Client: How does a small protein grip a site that is mostly greasy side chains and exposed backbone, with few charges to pair? The target is 5-formyltetrahydrofolate cyclo-ligase from Pucciniales, and the site spans a helix near its N-terminus and a loop far along the chain.

The target is: MATSSSAMGMGVTTLKSVLRKQIRTNLSQLDETSIIQQSKSVCKIIKESNWYTSSKKIGCYLSMKNGELRTDEIILDAFSSGKEVYIPYCSSKTEMRMLRLENQSGFSNLLINRWGVREYLPSQVSTFESVDESLDLLLMPGLGFDRSGGRLGHGRGYYDRYLSKLKASSNDSQTPMPLLVGLGLTEQILPIGLELPTCETDHNLDLLVGPEGLIKFSTFSS

The starting design, a 64-residue minibinder, is: MSRRKRRRRREQLRVLVPYVERQVDRIVREHRDSGRSPAELASALSRLIIIALQAAIQILEEAD

Co-folded model of the target and the binder:
Amino acid sequence: MATSSSAMGMGVTTLKSVLRKQIRTNLSQLDETSIIQQSKSVCKIIKESNWYTSSKKIGCYLSMKNGELRTDEIILDAFSSGKEVYIPYCSSKTEMRMLRLENQSGFSNLLINRWGVREYLPSQVSTFESVDESLDLLLMPGLGFDRSGGRLGHGRGYYDRYLSKLKASSNDSQTPMPLLVGLGLTEQILPIGLELPTCETDHNLDLLVGPEGLIKFSTFSS
Amino acid sequence: MSRRKRRRRREQLRVLVPYVERQVDRIVREHRDSGRSPAELASALSRLIIIALQAAIQILEEAD
């Protein structure tokens, strides 16, 4: 029945809403020292992984001070290793693009906004060509992760819409998708066996890296 | 409350039952197979129960 299909979608949305609230509450209680320690552990795992060391073009989010895994060390390592680094830029309420950071100096000079996140000034963005390059690797944030490749975003859908566009372009141009890697604090990773509710627009990860190790999902081919 | 809204609310609540059943089965199986502690099993089940109850409350409050 059409009503059943609509009600099923609203049920999943409600489950996601409840989960987001619970995870945000847990994260709000996490102190900075724990976030720093966990971030160092994850960075070490990434730097030692062949899928990272062999990558040339990476996408990586600019982390908030609290509530997510910090990416500064990863970005600095990528530059020192001669990689091209791309960062997300939300050009509208619904569209996210990837913009290339020219170098380490450009990263270090970004201003930190009121949420503790580095970002371009609007005047800086007008001078860059926005390019959705063929990335080897995309390091992705999330509010929560399960141990089966599920990722729960903050509810705005930026990454899922971006990945859908990338998938469509990949099919048309025969360009491979980037490796999708979630980065999570322990508090963002659900207990073994508990899976996130899913819908058709969600994209699964290839890998999840947390401070205790990494999980390869069925979509990870090498 | 209209008949259409009451039916929609009932259908939303019905989504929770199969979700909970699937997650209980998975959690129990994974913990049995992994040899993880009873405390870890209890924690996962407790998390699931709280999620389901809070979702049911949100659906029933109609302001949603």

Consultant: It needs shapes that fit and polar groups that meet partners. Every structure and binding effect here is computed, and none is measured. Each round modifies the template, meaning the best design so far.

Client: Binder Arg26, in the first helix, lies against target Gly193 and forms a salt bridge with Glu195. If the template acquires R26Q, which way does binding move?

Consultant: Probably nowhere, and the template stays. Glutamine keeps both neighbours and hydrogen-bonds to target Glu195, which may compensate for the salt bridge, although binder Gln23 loses its backbone hydrogen bond.

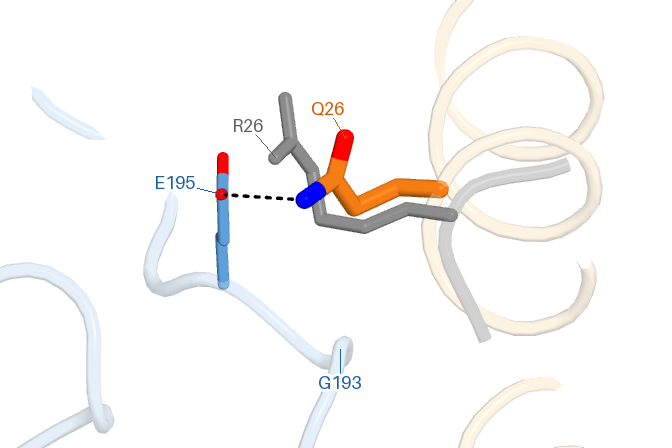
R26Q beside target Gly193 and Glu195, with the old side chain gray, the new one orange and target residues blue. The close-ups each come from a single predicted structure, whose polar contacts are dashed; the description keeps to bonds found in a majority of the models.

Client: Binder Glu11 grazes target Ser4 and Ala7. In the second helix, Arg47 hydrogen-bonds to target Gln22, and both it and Leu48 touch target Leu194. What's the likely effect of E11T/R47K/L48Y?

Consultant: Likely a large loss in binding, so we discard it. No reliable pose emerges, and the three substitutions can't be separated.

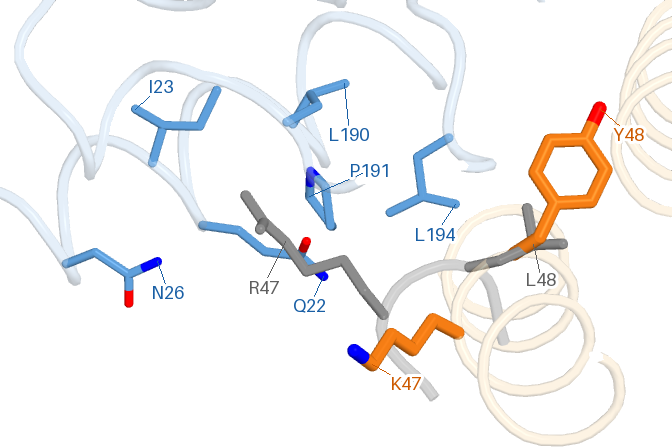
R47K/L48Y with target Gln22, Leu190, Pro191 and Leu194.

Client: Binder Arg4 has no stable contact, and Glu11 and Arg47 sit as before. What does R4Q/E11V/R47Y do to affinity?

Consultant: It raises predicted affinity and becomes the template. Gln4 remains free, Val11 rests on target Ala7, and Tyr47 covers target Leu190, Pro191 and Leu194. Nonpolar surfaces plausibly suit these patches better than charges, though no substitution earns the credit alone.

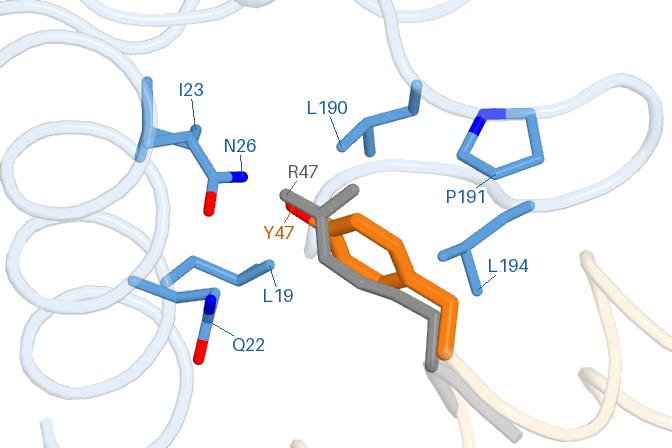
R47Y among target Gln22, Leu190, Pro191 and Leu194.

Client: Binder Gln23 touches target Leu194 and hydrogen-bonds to the Glu195 backbone, while binder Gln54 lies on target Val18. Does Q23L/Q54E favour binding or disfavour it?

Consultant: The prediction disfavours it, so the template stands. Glu54 still meets target Val18. Leu23 touches target Glu195, but its side chain cannot hydrogen-bond. That may be the cost, even though binder Tyr19 picks up a bond to that backbone.

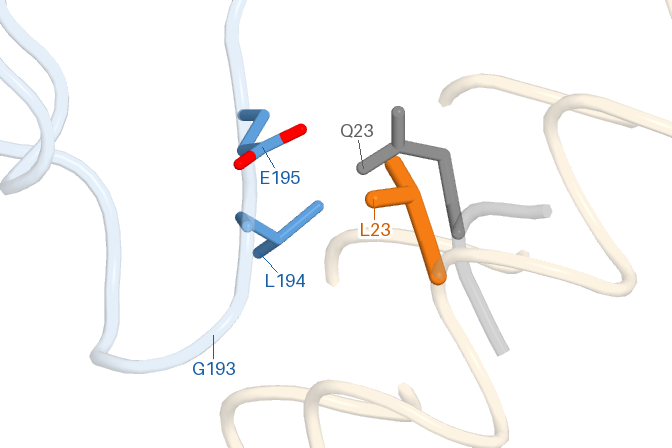
Q23L beside target Gly193, Leu194 and Glu195.

Client: Binder Tyr19, in the first helix, rests on target Leu15, and Leu48 on target Leu194. Does Y19W/L48Y weaken or strengthen binding?

Consultant: It weakens predicted binding sharply and is dropped. There is no trustworthy pose. Both designs carrying L48Y behave this way, which casts suspicion on the tyrosine.

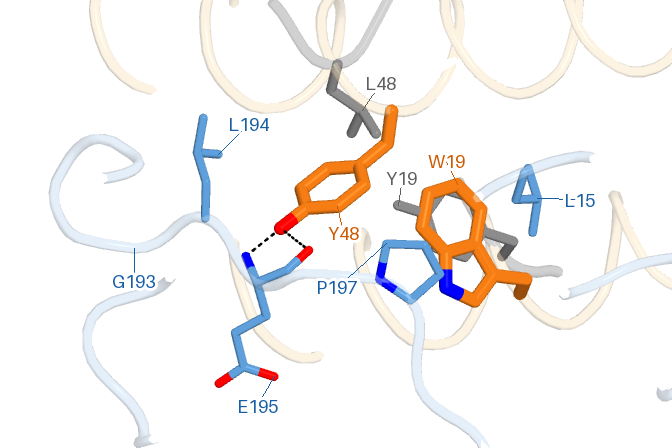
Y19W/L48Y with target Leu15, Leu194, Glu195 and Pro197.

Client: Take binder Tyr19 on target Leu15 again, and Gln23 bonded to the target's Glu195 backbone. With Y19W/Q23N, where does binding go?

Consultant: Upward, most likely, and this is the new template. Trp19 spans target Leu15, Leu194 and Pro197 and hydrogen-bonds to the Glu195 backbone, while Asn23 preserves glutamine's contacts. The broad ring seems to bridge the target's helix and loop, perhaps helped by a shorter neighbour.

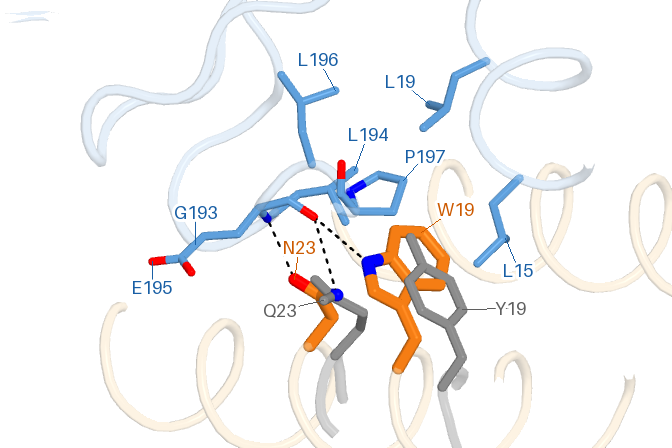
Y19W/Q23N with target Leu15, Leu194, Glu195 and Pro197.

Client: Binder Arg8 brushes target Ala7 and Met10, Arg26 pairs with target Glu195, and Ala55 skims target Thr14, Leu15 and Val18. What should I expect from R8I/R26E/A55I?

Consultant: Likely a heavy loss in binding, with no credible pose, so nothing carries forward. Glu26 could repel target Glu195, and Ile55 could crowd the target helix, but neither is isolated.

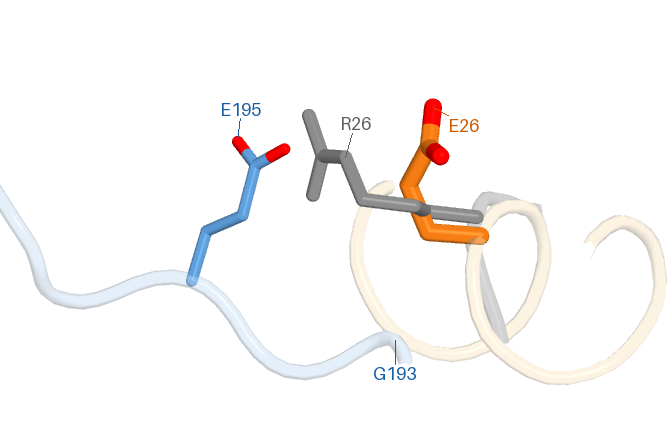
R26E beside target Gly193 and Glu195.

Client: Binder Arg10 has no steady partner, Arg36 in the connecting loop touches target Ile192, and Tyr47 covers target Leu190, Pro191 and Leu194. How does R10D/R36A/Y47M affect affinity?

Consultant: It reduces predicted affinity, so we keep the template. Asp10 stays free and Ala36 loses target Ile192. Met47 keeps tyrosine's partners, though a flexible chain may cover them less well than a ring. The cause remains unresolved.

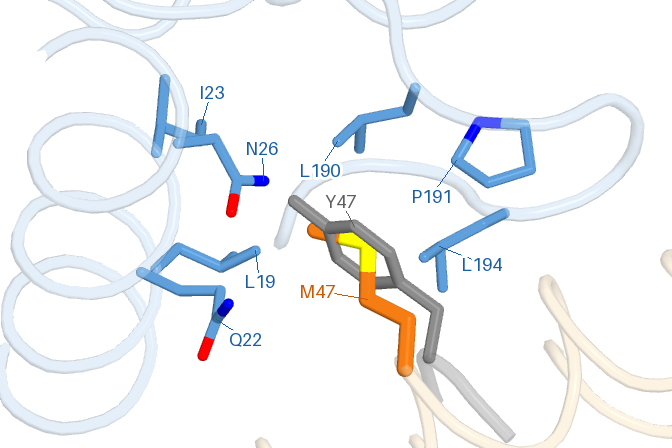
Y47M among target Leu190, Pro191 and Leu194.

Client: Binder Arg36 leans on target Ile192, and Gln54 on target Val18. Is R36T/Q54E favourable for binding or unfavourable?

Consultant: Neither, it seems, and it isn't adopted. Thr36 only grazes target Ile192, while Glu54 holds on to Val18. Both positions appear to have some latitude, which points to Q23L as the likelier source of the earlier Q23L/Q54E loss.

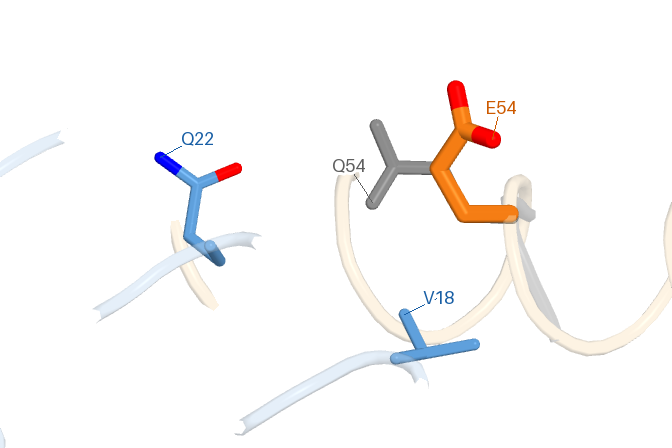
Q54E near target Val18 and Gln22.

Client: Binder Arg8, early in the first helix, has only glancing contact with target Ala7 and Met10. Does R8D strengthen binding or weaken it?

Consultant: Neither; predicted binding is steady, and the template is unchanged. Asp8 settles against target Ala7. Tolerating a charge reversal suggests that this position is peripheral.

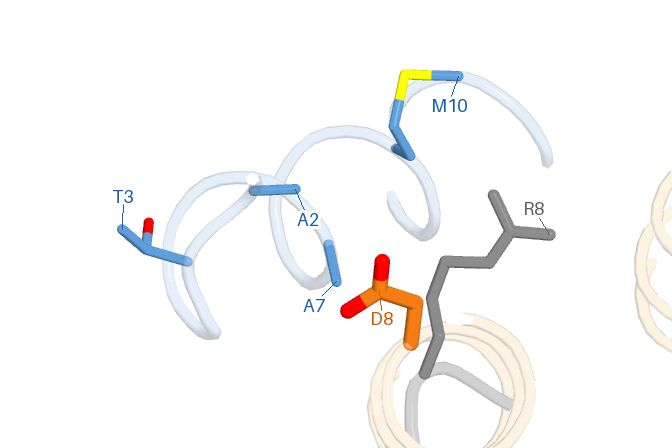
R8D near target Ala2, Thr3, Ala7 and Met10.

Client: Binder Leu48 sits against target Leu194. Suppose the template takes L48F alone: which way does binding move?

Consultant: Steeply downward, most likely, so leucine stays. Phe48 still touches target Leu194, but binder Trp19 no longer does. I infer that an aromatic ring is too bulky here and disturbs the surrounding fit, which would also explain both L48Y results.

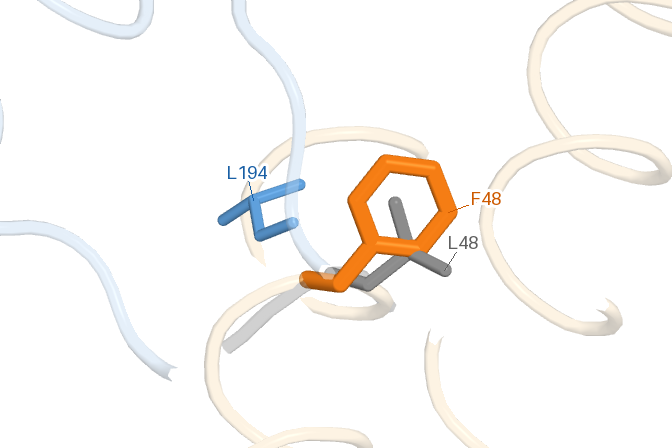
L48F against target Leu194.

Client: Binder Ile27 lies on target Gly193 and Leu194, and Ile51 on target Val18, Leu19 and Gln22. What's the likely result of I27L/I51M?

Consultant: Likely a large drop in binding, so both isoleucines remain. Leu27 keeps only target Leu194, and Met51 only target Leu19. Binder Leu16 also leaves target Leu15, and Trp19 leaves target Leu194. Shape apparently matters beyond greasiness at one or both positions.

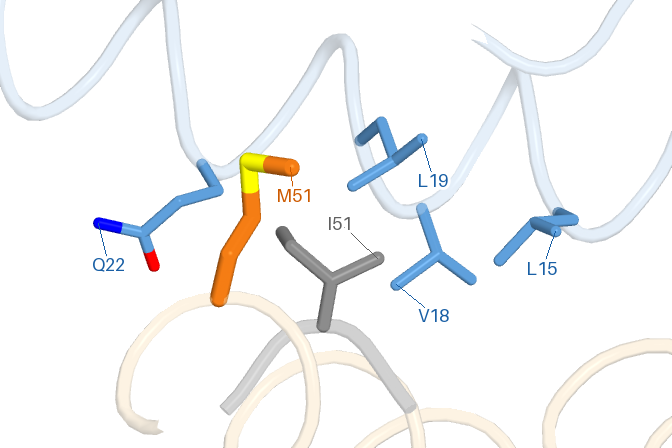
I51M among target Leu15, Val18, Leu19 and Gln22.

Client: Binder Val15 nestles against target Met8 and Gly11, and Arg36 against target Ile192. What happens to affinity with V15Y/R36F?

Consultant: Predicted affinity falls a long way, and the pair is set aside. Tyr15 adds target Ala7 and a hydrogen bond to the Ser4 backbone, and Phe36 retains target Ile192. Yet binder Trp19 loses target Leu194. Extra bulk may shift the binder, so added contacts need not help.

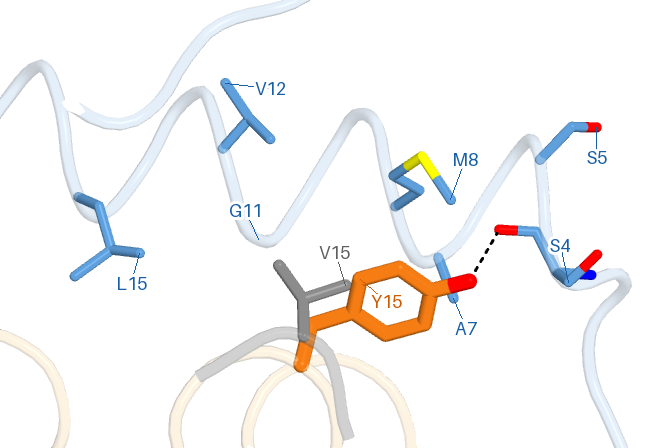
V15Y with target Ser4, Ala7, Met8 and Gly11.

Client: Binder Glu30, late in the first helix, touches target Ile192 and Gly193, with Arg36 also on target Ile192. Does E30D/R36K favour binding or disfavour it?

Consultant: It's predicted to disfavour it, so the template holds. Asp30 keeps both partners, and Lys36 just brushes target Ile192. Thr36 did likewise without an evident penalty, so the contacts don't explain this loss.

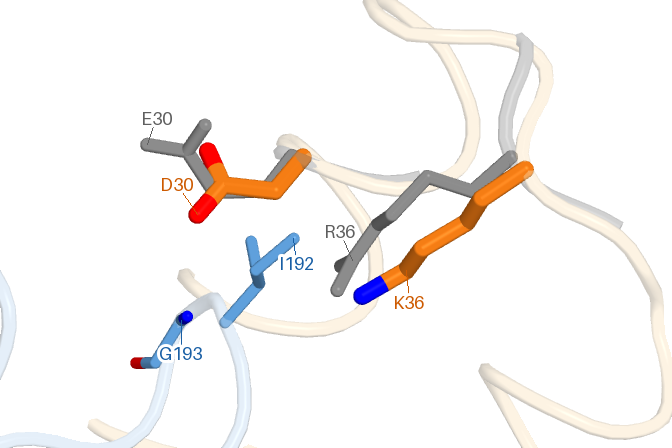
E30D/R36K beside target Ile192 and Gly193.

Client: Binder Gln12, in the first helix, rests on target Met10. Does Q12I weaken or strengthen binding?

Consultant: It strengthens predicted binding and becomes the template. Ile12 has no stable target contact, but binder Val11 now reaches target Met10. The benefit may be indirect, through a small change in how the helix sits.

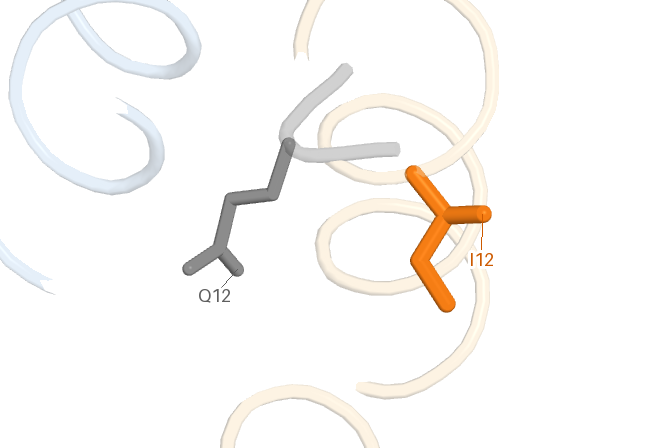
Q12I, with the old binder laid onto the new pose and no target residue close enough to draw.

Client: Which design is best overall?

Consultant: That one, carrying R4Q/E11V/Q12I/Y19W/Q23N/R47Y. It is predicted to bind far better than the start, with a confidently modelled interface.

Its sequence is: MSRQKRRRRRVILRVLVPWVERNVDRIVREHRDSGRSPAELASALSYLIIIALQAAIQILEEAD

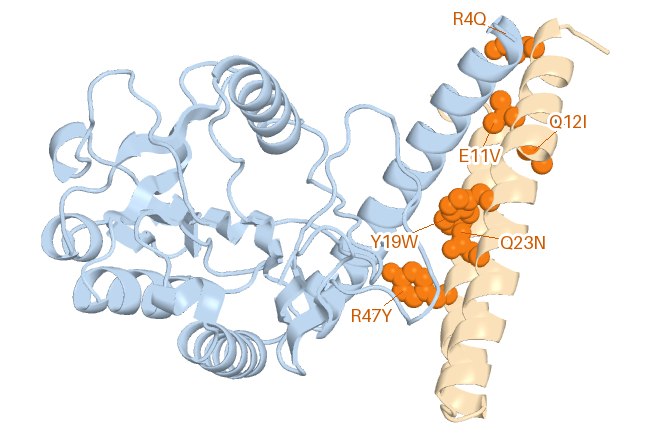
The final complex, with the target pale blue, the binder pale orange and side chains that differ from the start as orange spheres.

Client: So what does this target want from a binder?

Consultant: The predictions favour a closely fitted nonpolar face around target Leu194. They like broad rings at two binder positions: Trp19, reaching across to target Leu15, and Tyr47, over target Leu190 and Pro191. Elsewhere they favour compact aliphatic side chains, with leucine at binder position 48, isoleucines at 27 and 51, and valines at 11 and 15.

At target Glu195, they favour hydrogen-bond donors: binder Asn23 for its backbone, and arginine or glutamine at 26. Binder positions 8 and 54 look more forgiving.

The clearest thing to avoid is an aromatic ring at binder position 48. Leucine at 23, glutamate at 26, tyrosine at 15 and reshaping the two isoleucines are also suspect, though each appears only alongside other substitutions.